A minibinder against uroporphyrin-III C-methyltransferase

The target, a bacterial uroporphyrin-III C-methyltransferase: MVYVKRVYETADPGDGERFLVERLWPRGIAKKELVMTAWIKEAAPSSELRRWFGHDPARWDEFRRRYFAELDRRPQVLQPILEAARRGSITLLYSARDTEHNSAVALAEYLSGHPSRTTEPVEHSQPGNGR

The starting binder, a helical protein of 94 residues: SKEEHEEESERLAFKIRRLAKERGDKKEIERLIRRARYHAKKADLAYALEDYLREMRAALKKGDYDKLEKVAEEFLRALGIDDPDEYFREKYGQ

Predicted structure:
């Protein structure tokens, strides 16, 4: 299972292995204060993509497409995360204030499309409702 | 290279931090902040580091050297340098 959590929230044993996927270290937290397995900054979106996105929700669909394309070109950067996900639940950490439109959410979606882990436990709302 | 520019912005922030501790010359510190901004831009990191650079300039303008030192440390931490004195001693023999 792949969870997402803000770095400022309390760590929980149910988080599993915890990965920070940001280009820069989050403000306000010393390295020794953050409970994490690894900082995988190479898996973060490119600086150009992040600047273009600017946290604009209207750009979310295109941001996801471009970010997934970046990850496709560098699949090796995800290897530690994928290995941990095979062993159990993992949590992707982010610092953004927008809890729905951030790179950790996009990465979690990308990982759920990976052949070995198509079973996200849950995010269903009732299918067939209003589409 | 973007990597060389990132490293130069790190060196500049370290020097800014040191001069802040020593209550160093404001004109020299201002020049270092401008150079750090230039290199952060060339490293394609200006979008994320601009807040720190702006806060450094504001602190310098007010003569708040303690704040300036703290913001320079935060800039270095954002780039992955949590212990600047040890990092620069080991990397550059200082």

The site combined target loop residues R23, L24, W25, R27, I29, A30 and W39 with the helical residues K31, S47, R50 and R51. It thus offered nonpolar surface among several positive charges. The binder faced it mainly with helices 3 and 4 and their adjoining loops.

All structures and binding effects described here came from computation rather than measurement. Each variant carried a single edit to the binder and was compared with the running best, initially the starting design.

1. A78N changed an alanine in helix 4 whose backbone was hydrogen-bonded to that of target W25. In silico, the variant's affinity declined sharply relative to the running best. The complex could not be modelled with confidence, so the new contacts were unknown. A close approach between backbones may have left too little room for asparagine.

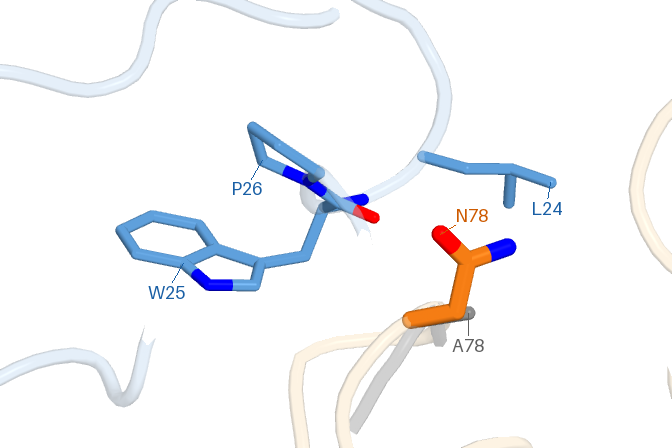
A78N laid onto the earlier design's pose, with the old side chain gray, the new one orange and target L24, W25 and P26 blue. These views use one predicted model apiece and draw its polar contacts as dashes; the description keeps to bonds found in a majority of the models.

2. A48L enlarged an alanine in helix 3 that rested against target L24. The edit was a predicted gain for binding. Leucine kept that contact and also reached target R23 and R50. It probably filled space that alanine had left open, since the methylene groups of arginine can serve as a nonpolar packing surface. This variant became the running best, and L48 was carried forward.

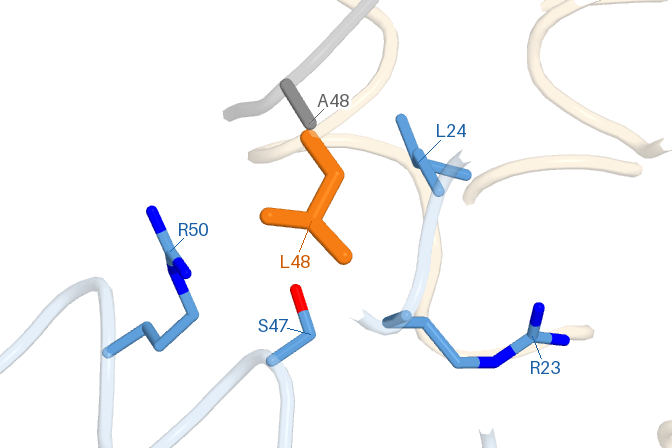
A48L with target R23, L24, S47 and R50.

3. L48N replaced the new leucine, which touched target R23, L24 and R50, with a polar residue of similar size. It left the binder's modelled hold on the target far looser than that of the running best. Asparagine stayed against L24 and formed a hydrogen bond to target S47, but lost both arginines. The new bond apparently could not repay the lost packing and the cost of taking an amide out of water.

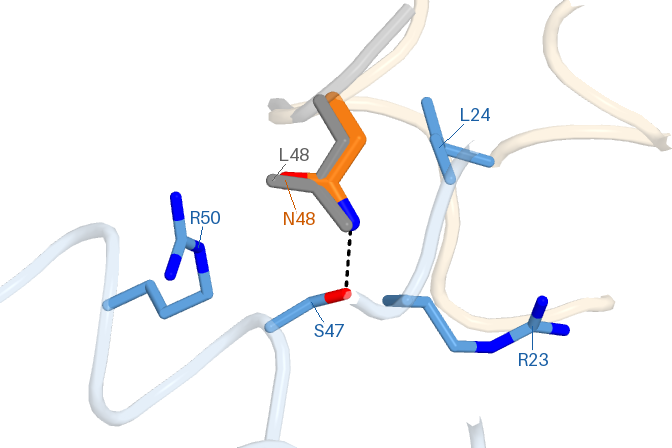
L48N with target R23, L24, S47 and R50.

4. Y52L removed an aromatic ring in helix 3 that lay against target R27. The variant was predicted to bind much more loosely than the running best. Leucine only grazed the arginine. A flat ring offers arginine a broad face and the possibility of cation–π attraction, which a branched aliphatic group presumably could not replace.

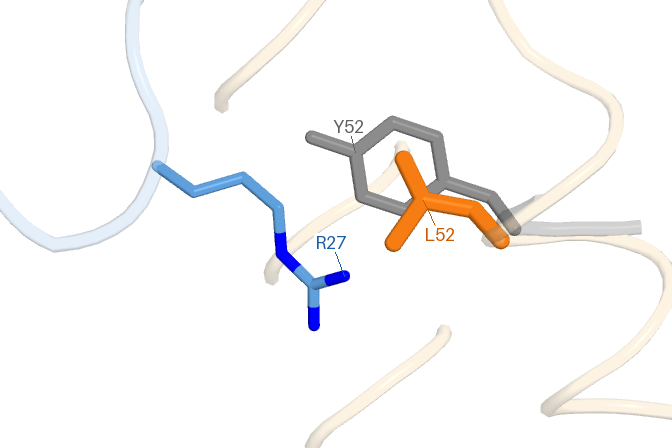
Y52L beside target R27.

5. G80Q added a side chain to a loop glycine whose backbone made a hydrogen bond to target K31. The substitution greatly reduced computed affinity for the target. No reliable binding geometry emerged, leaving the cause uncertain. Glycine permits backbone angles that strain other residues, and the loop may have needed that freedom.

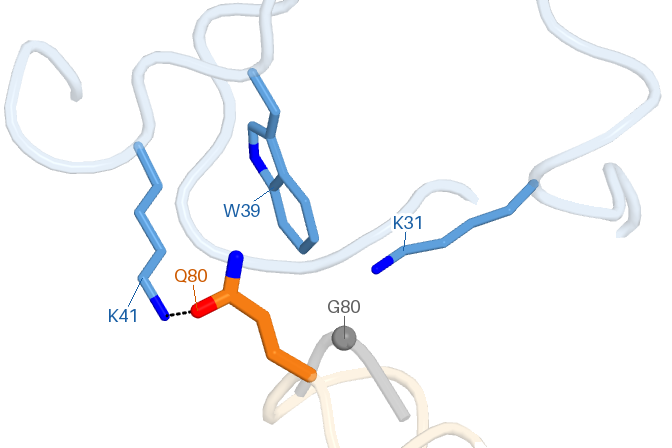
G80Q with target K31, W39 and K41.

6. E6Q neutralized a glutamate in helix 1 that formed a salt bridge with target R23. In silico, affinity fell far below that of the running best. Glutamine found no persistent partner on the target. Because the two side chains are nearly the same shape, the missing negative charge was the likely cause.

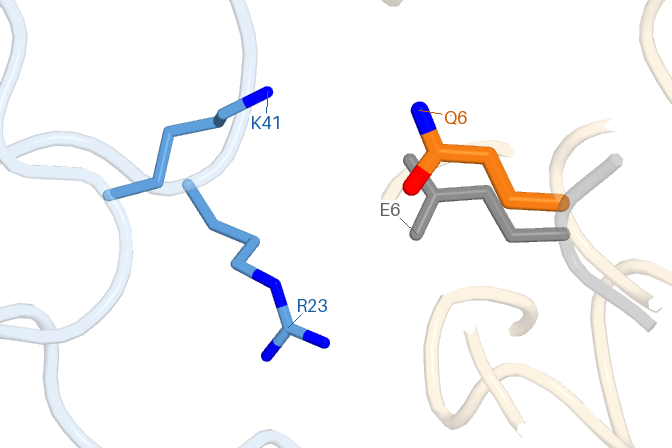
E6Q with target R23 and K41.

7. Y52Q put a flexible amide in place of the ring that packed against target R27. It was a large predicted loss for binding. Glutamine still lay against R27, so the presence of a contact did not explain the difference. Taken with Y52L, the result suggested that the breadth or aromatic character of tyrosine mattered.

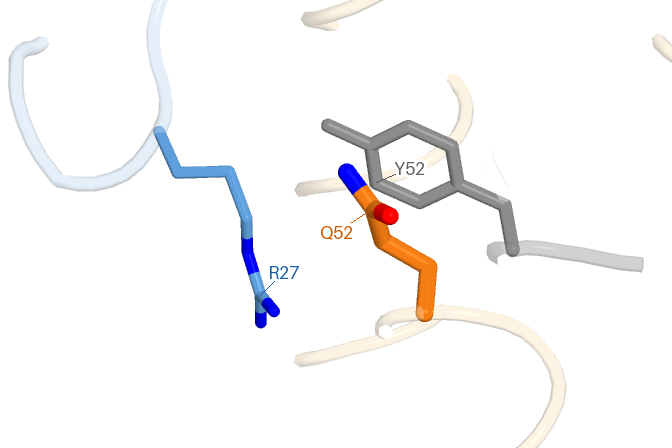
Y52Q beside target R27.

8. A78M lengthened an alanine that, in the running best, touched target L24 as well as bonding to the backbone of W25. The edit left the modelled hold much looser. Methionine kept both contacts and reached target R27. Elsewhere, binder Y52 gained a hydrogen bond to R27, and binder E6 a salt bridge to target K41. However, binder E55 lost its salt bridge to R27, while binder Y47 and R77 lost their packing on target R50 and W25, respectively. Accommodating the longer chain seemed to disturb more than it added.

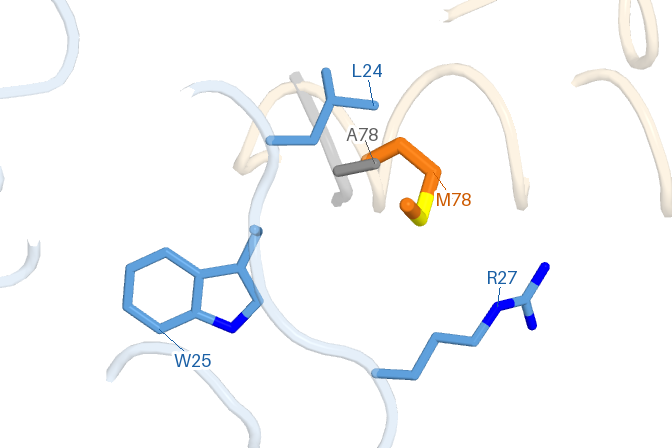
A78M with target L24, W25 and R27.

9. A78N, now made in the presence of L48, replaced the alanine that met target L24 and the backbone of W25. The calculation put binding far below that of the running best. As in the starting design, the variant could not be placed on the target with confidence. The added packing at position 48 apparently did not make asparagine tolerable here.

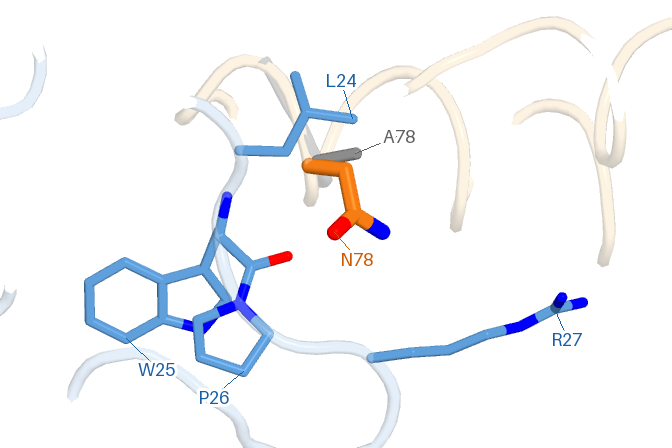
A78N laid onto the earlier design's pose, with target L24, W25, P26 and R27.

10. E74Q removed the charge from a helix 4 glutamate that was salt-bridged to target R27. The substitution strongly reduced predicted affinity. Glutamine made no lasting target contact, although binder Y52 gained a hydrogen bond to R27. That neutral bond appeared to be a poor exchange for an ion pair, even with binder E55 still engaging the same arginine.

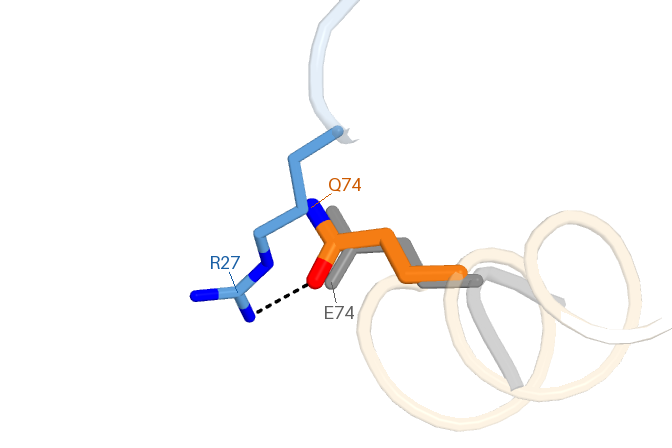
E74Q beside target R27.

11. L49W placed a bulky indole where a helix 3 leucine had packed against target L24. In silico, the variant's affinity declined steeply relative to the running best. Its position on the target was too uncertain for contacts to be assigned. Tryptophan may have been too large for a space where two leucines had fitted together.

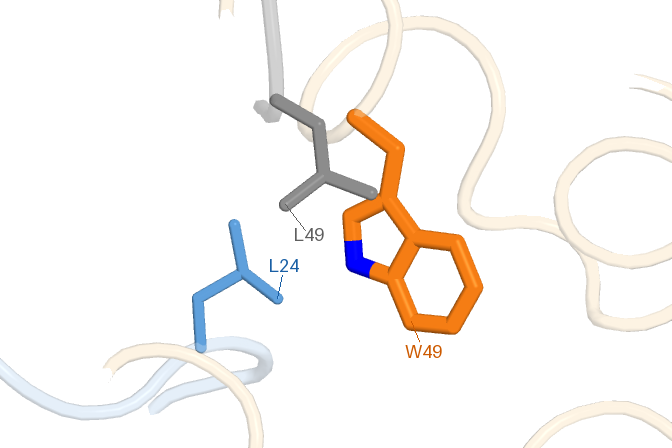
L49W beside target L24.

12. D82V exchanged a loop aspartate lying against target K31 for a branched, nonpolar residue. The edit was a large computed loss for binding. Valine still touched K31, but the hydrogen bond from the backbone of binder G80 to that lysine disappeared. Aspartate may have helped to shape the loop, or to keep the lysine in place through its charge.

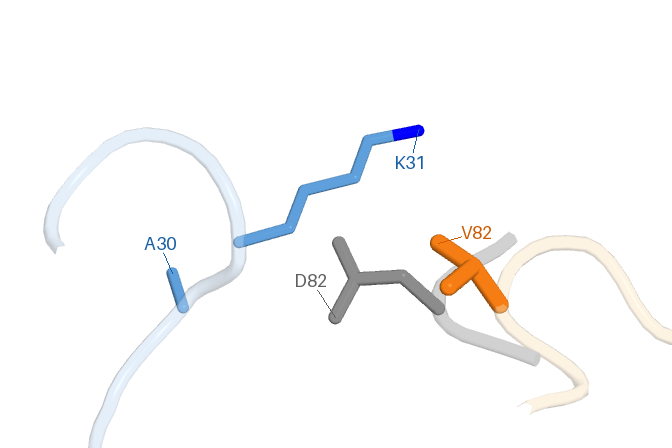
D82V with target A30 and K31.

13. A78F added a phenyl ring to the alanine next to target L24 and the W25 backbone. It left the predicted grip on the target far weaker than that of the running best. No dependable arrangement of the two proteins was found. Since phenylalanine is nonpolar, the result pointed to size as a problem shared with asparagine and methionine.

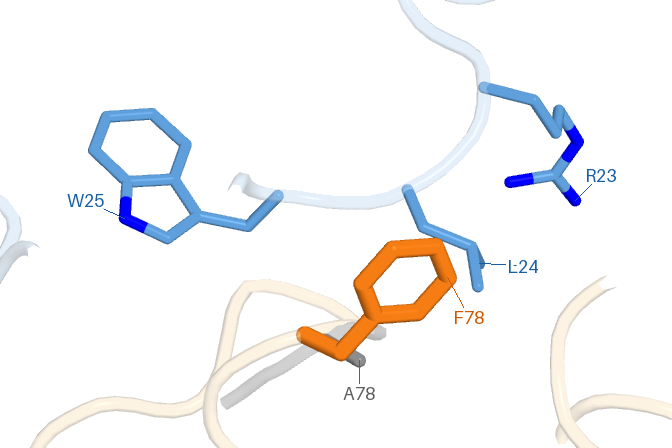
A78F laid onto the earlier design's pose, with target R23, L24 and W25.

14. A78Y introduced a hydroxyl-bearing ring at the same contact with target L24 and W25. This variant was expected to bind much less tightly than the running best. The modelled complex was again unreliable. The likeliest reading was that the backbone pairing with W25 left room for only a very small side chain, whatever its polarity.

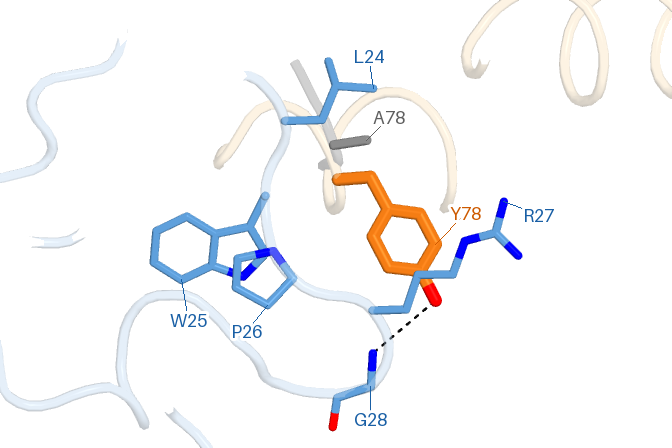
A78Y with target L24, W25, P26, R27 and G28.

15. Y47T shortened a helix 3 residue whose ring rested on target R50 and R51. The substitution reduced modelled affinity, though less severely than the earlier losses. Threonine formed a hydrogen bond to R51 but no longer touched R50. A small neutral group probably returned too little for the packing it gave up.

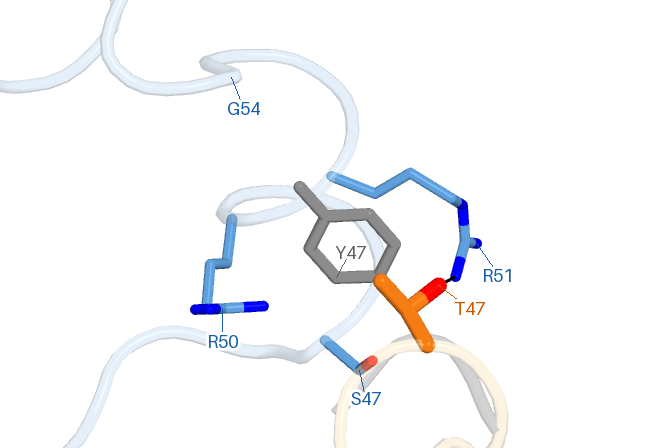
Y47T with target S47, R50, R51 and G54.

16. L45E put a carboxylate in place of a helix 3 leucine that leaned on target R23. In silico, affinity dropped far below that of the running best. No trustworthy binding mode was obtained, so contacts offered no explanation. Leucine may have been needed for nonpolar packing, and a second acid could have repelled binder E6, which already paired with R23.

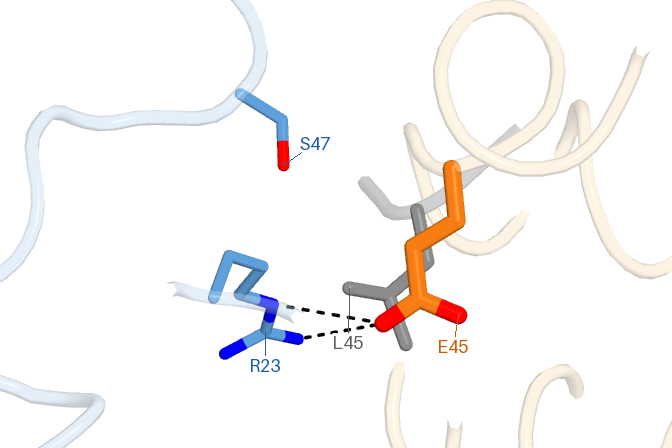
L45E with target R23 and S47.

17. Y47D put a carboxylate in place of the ring that rested on target R50 and R51. The edit was a computed gain for binding. Aspartate formed a salt bridge with R50 and stayed against R51, while the backbone of binder D44 gained a hydrogen bond to R50. Given the threonine result, charge complementarity was a likelier cause than smaller size alone. This variant, carrying D47 and L48, became the running best.

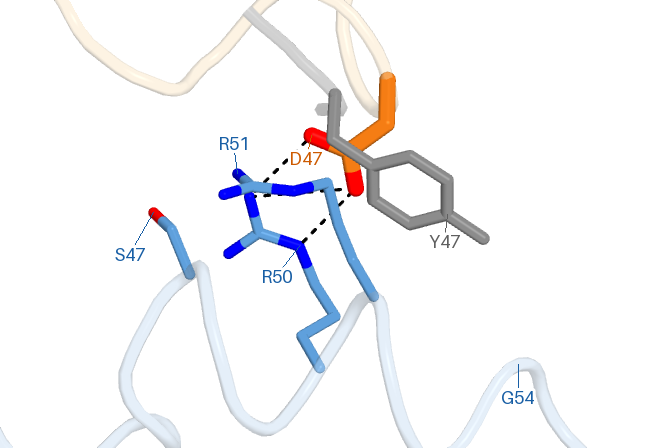
Y47D with target S47, R50, R51 and G54.

18. L48Y enlarged the leucine seated among target R23, L24 and R50. It left the modelled hold far looser than that of the running best. Tyrosine kept those partners, touched target S47 and hydrogen-bonded to the backbone of target P45. The backbone of binder D47 also gained hydrogen bonds to S47 and R50. Yet binder D44 lost its packing on S47 and its backbone bond to R50, and binder R77 parted from target W25. The ring probably shifted its neighbours at a cost that its new contacts did not cover.

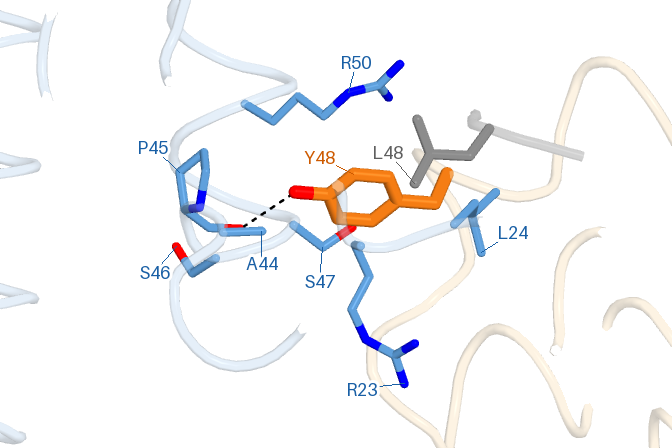
L48Y with target R23, L24, P45, S47 and R50 among the surrounding residues.

The best design overall combined A48L and Y47D, and was predicted to bind far better than the starting design, with a confidently modelled interface.

Its sequence: SKEEHEEESERLAFKIRRLAKERGDKKEIERLIRRARYHAKKADLADLLEDYLREMRAALKKGDYDKLEKVAEEFLRALGIDDPDEYFREKYGQ

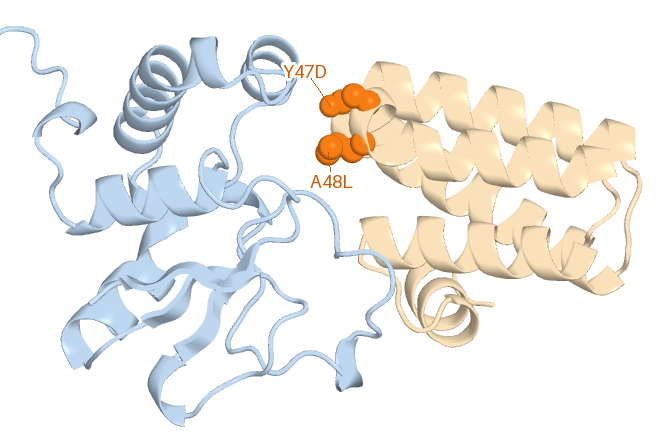
The final complex, with the target pale blue, the binder pale orange and the side chains changed by Y47D and A48L as orange spheres.

The predictions favored a closely fitted nonpolar centre, with binder L45 against target R23 and binder L48, L49 and A78 around target L24. Leucine suited position 48 better than a smaller, a polar or an aromatic residue. At position 78, whose backbone paired with target W25, alanine outperformed every larger residue tried.

Around that centre, they favored acids facing the target's arginines: binder E6 for target R23, E55 and E74 for R27, D47 for R50, and D44 for R51, although D44 and E55 were never edited. They also favored the aromatic binder Y52 against target R27, and a binder loop retaining G80 and D82 beside target K31.

The changes to avoid, by these predictions, were neutralizing E6 or E74, removing the ring at 52, putting an acid at 45, disturbing the loop at 80 or 82, and exceeding the bulk of leucine at 48 and 49 or of alanine at 78.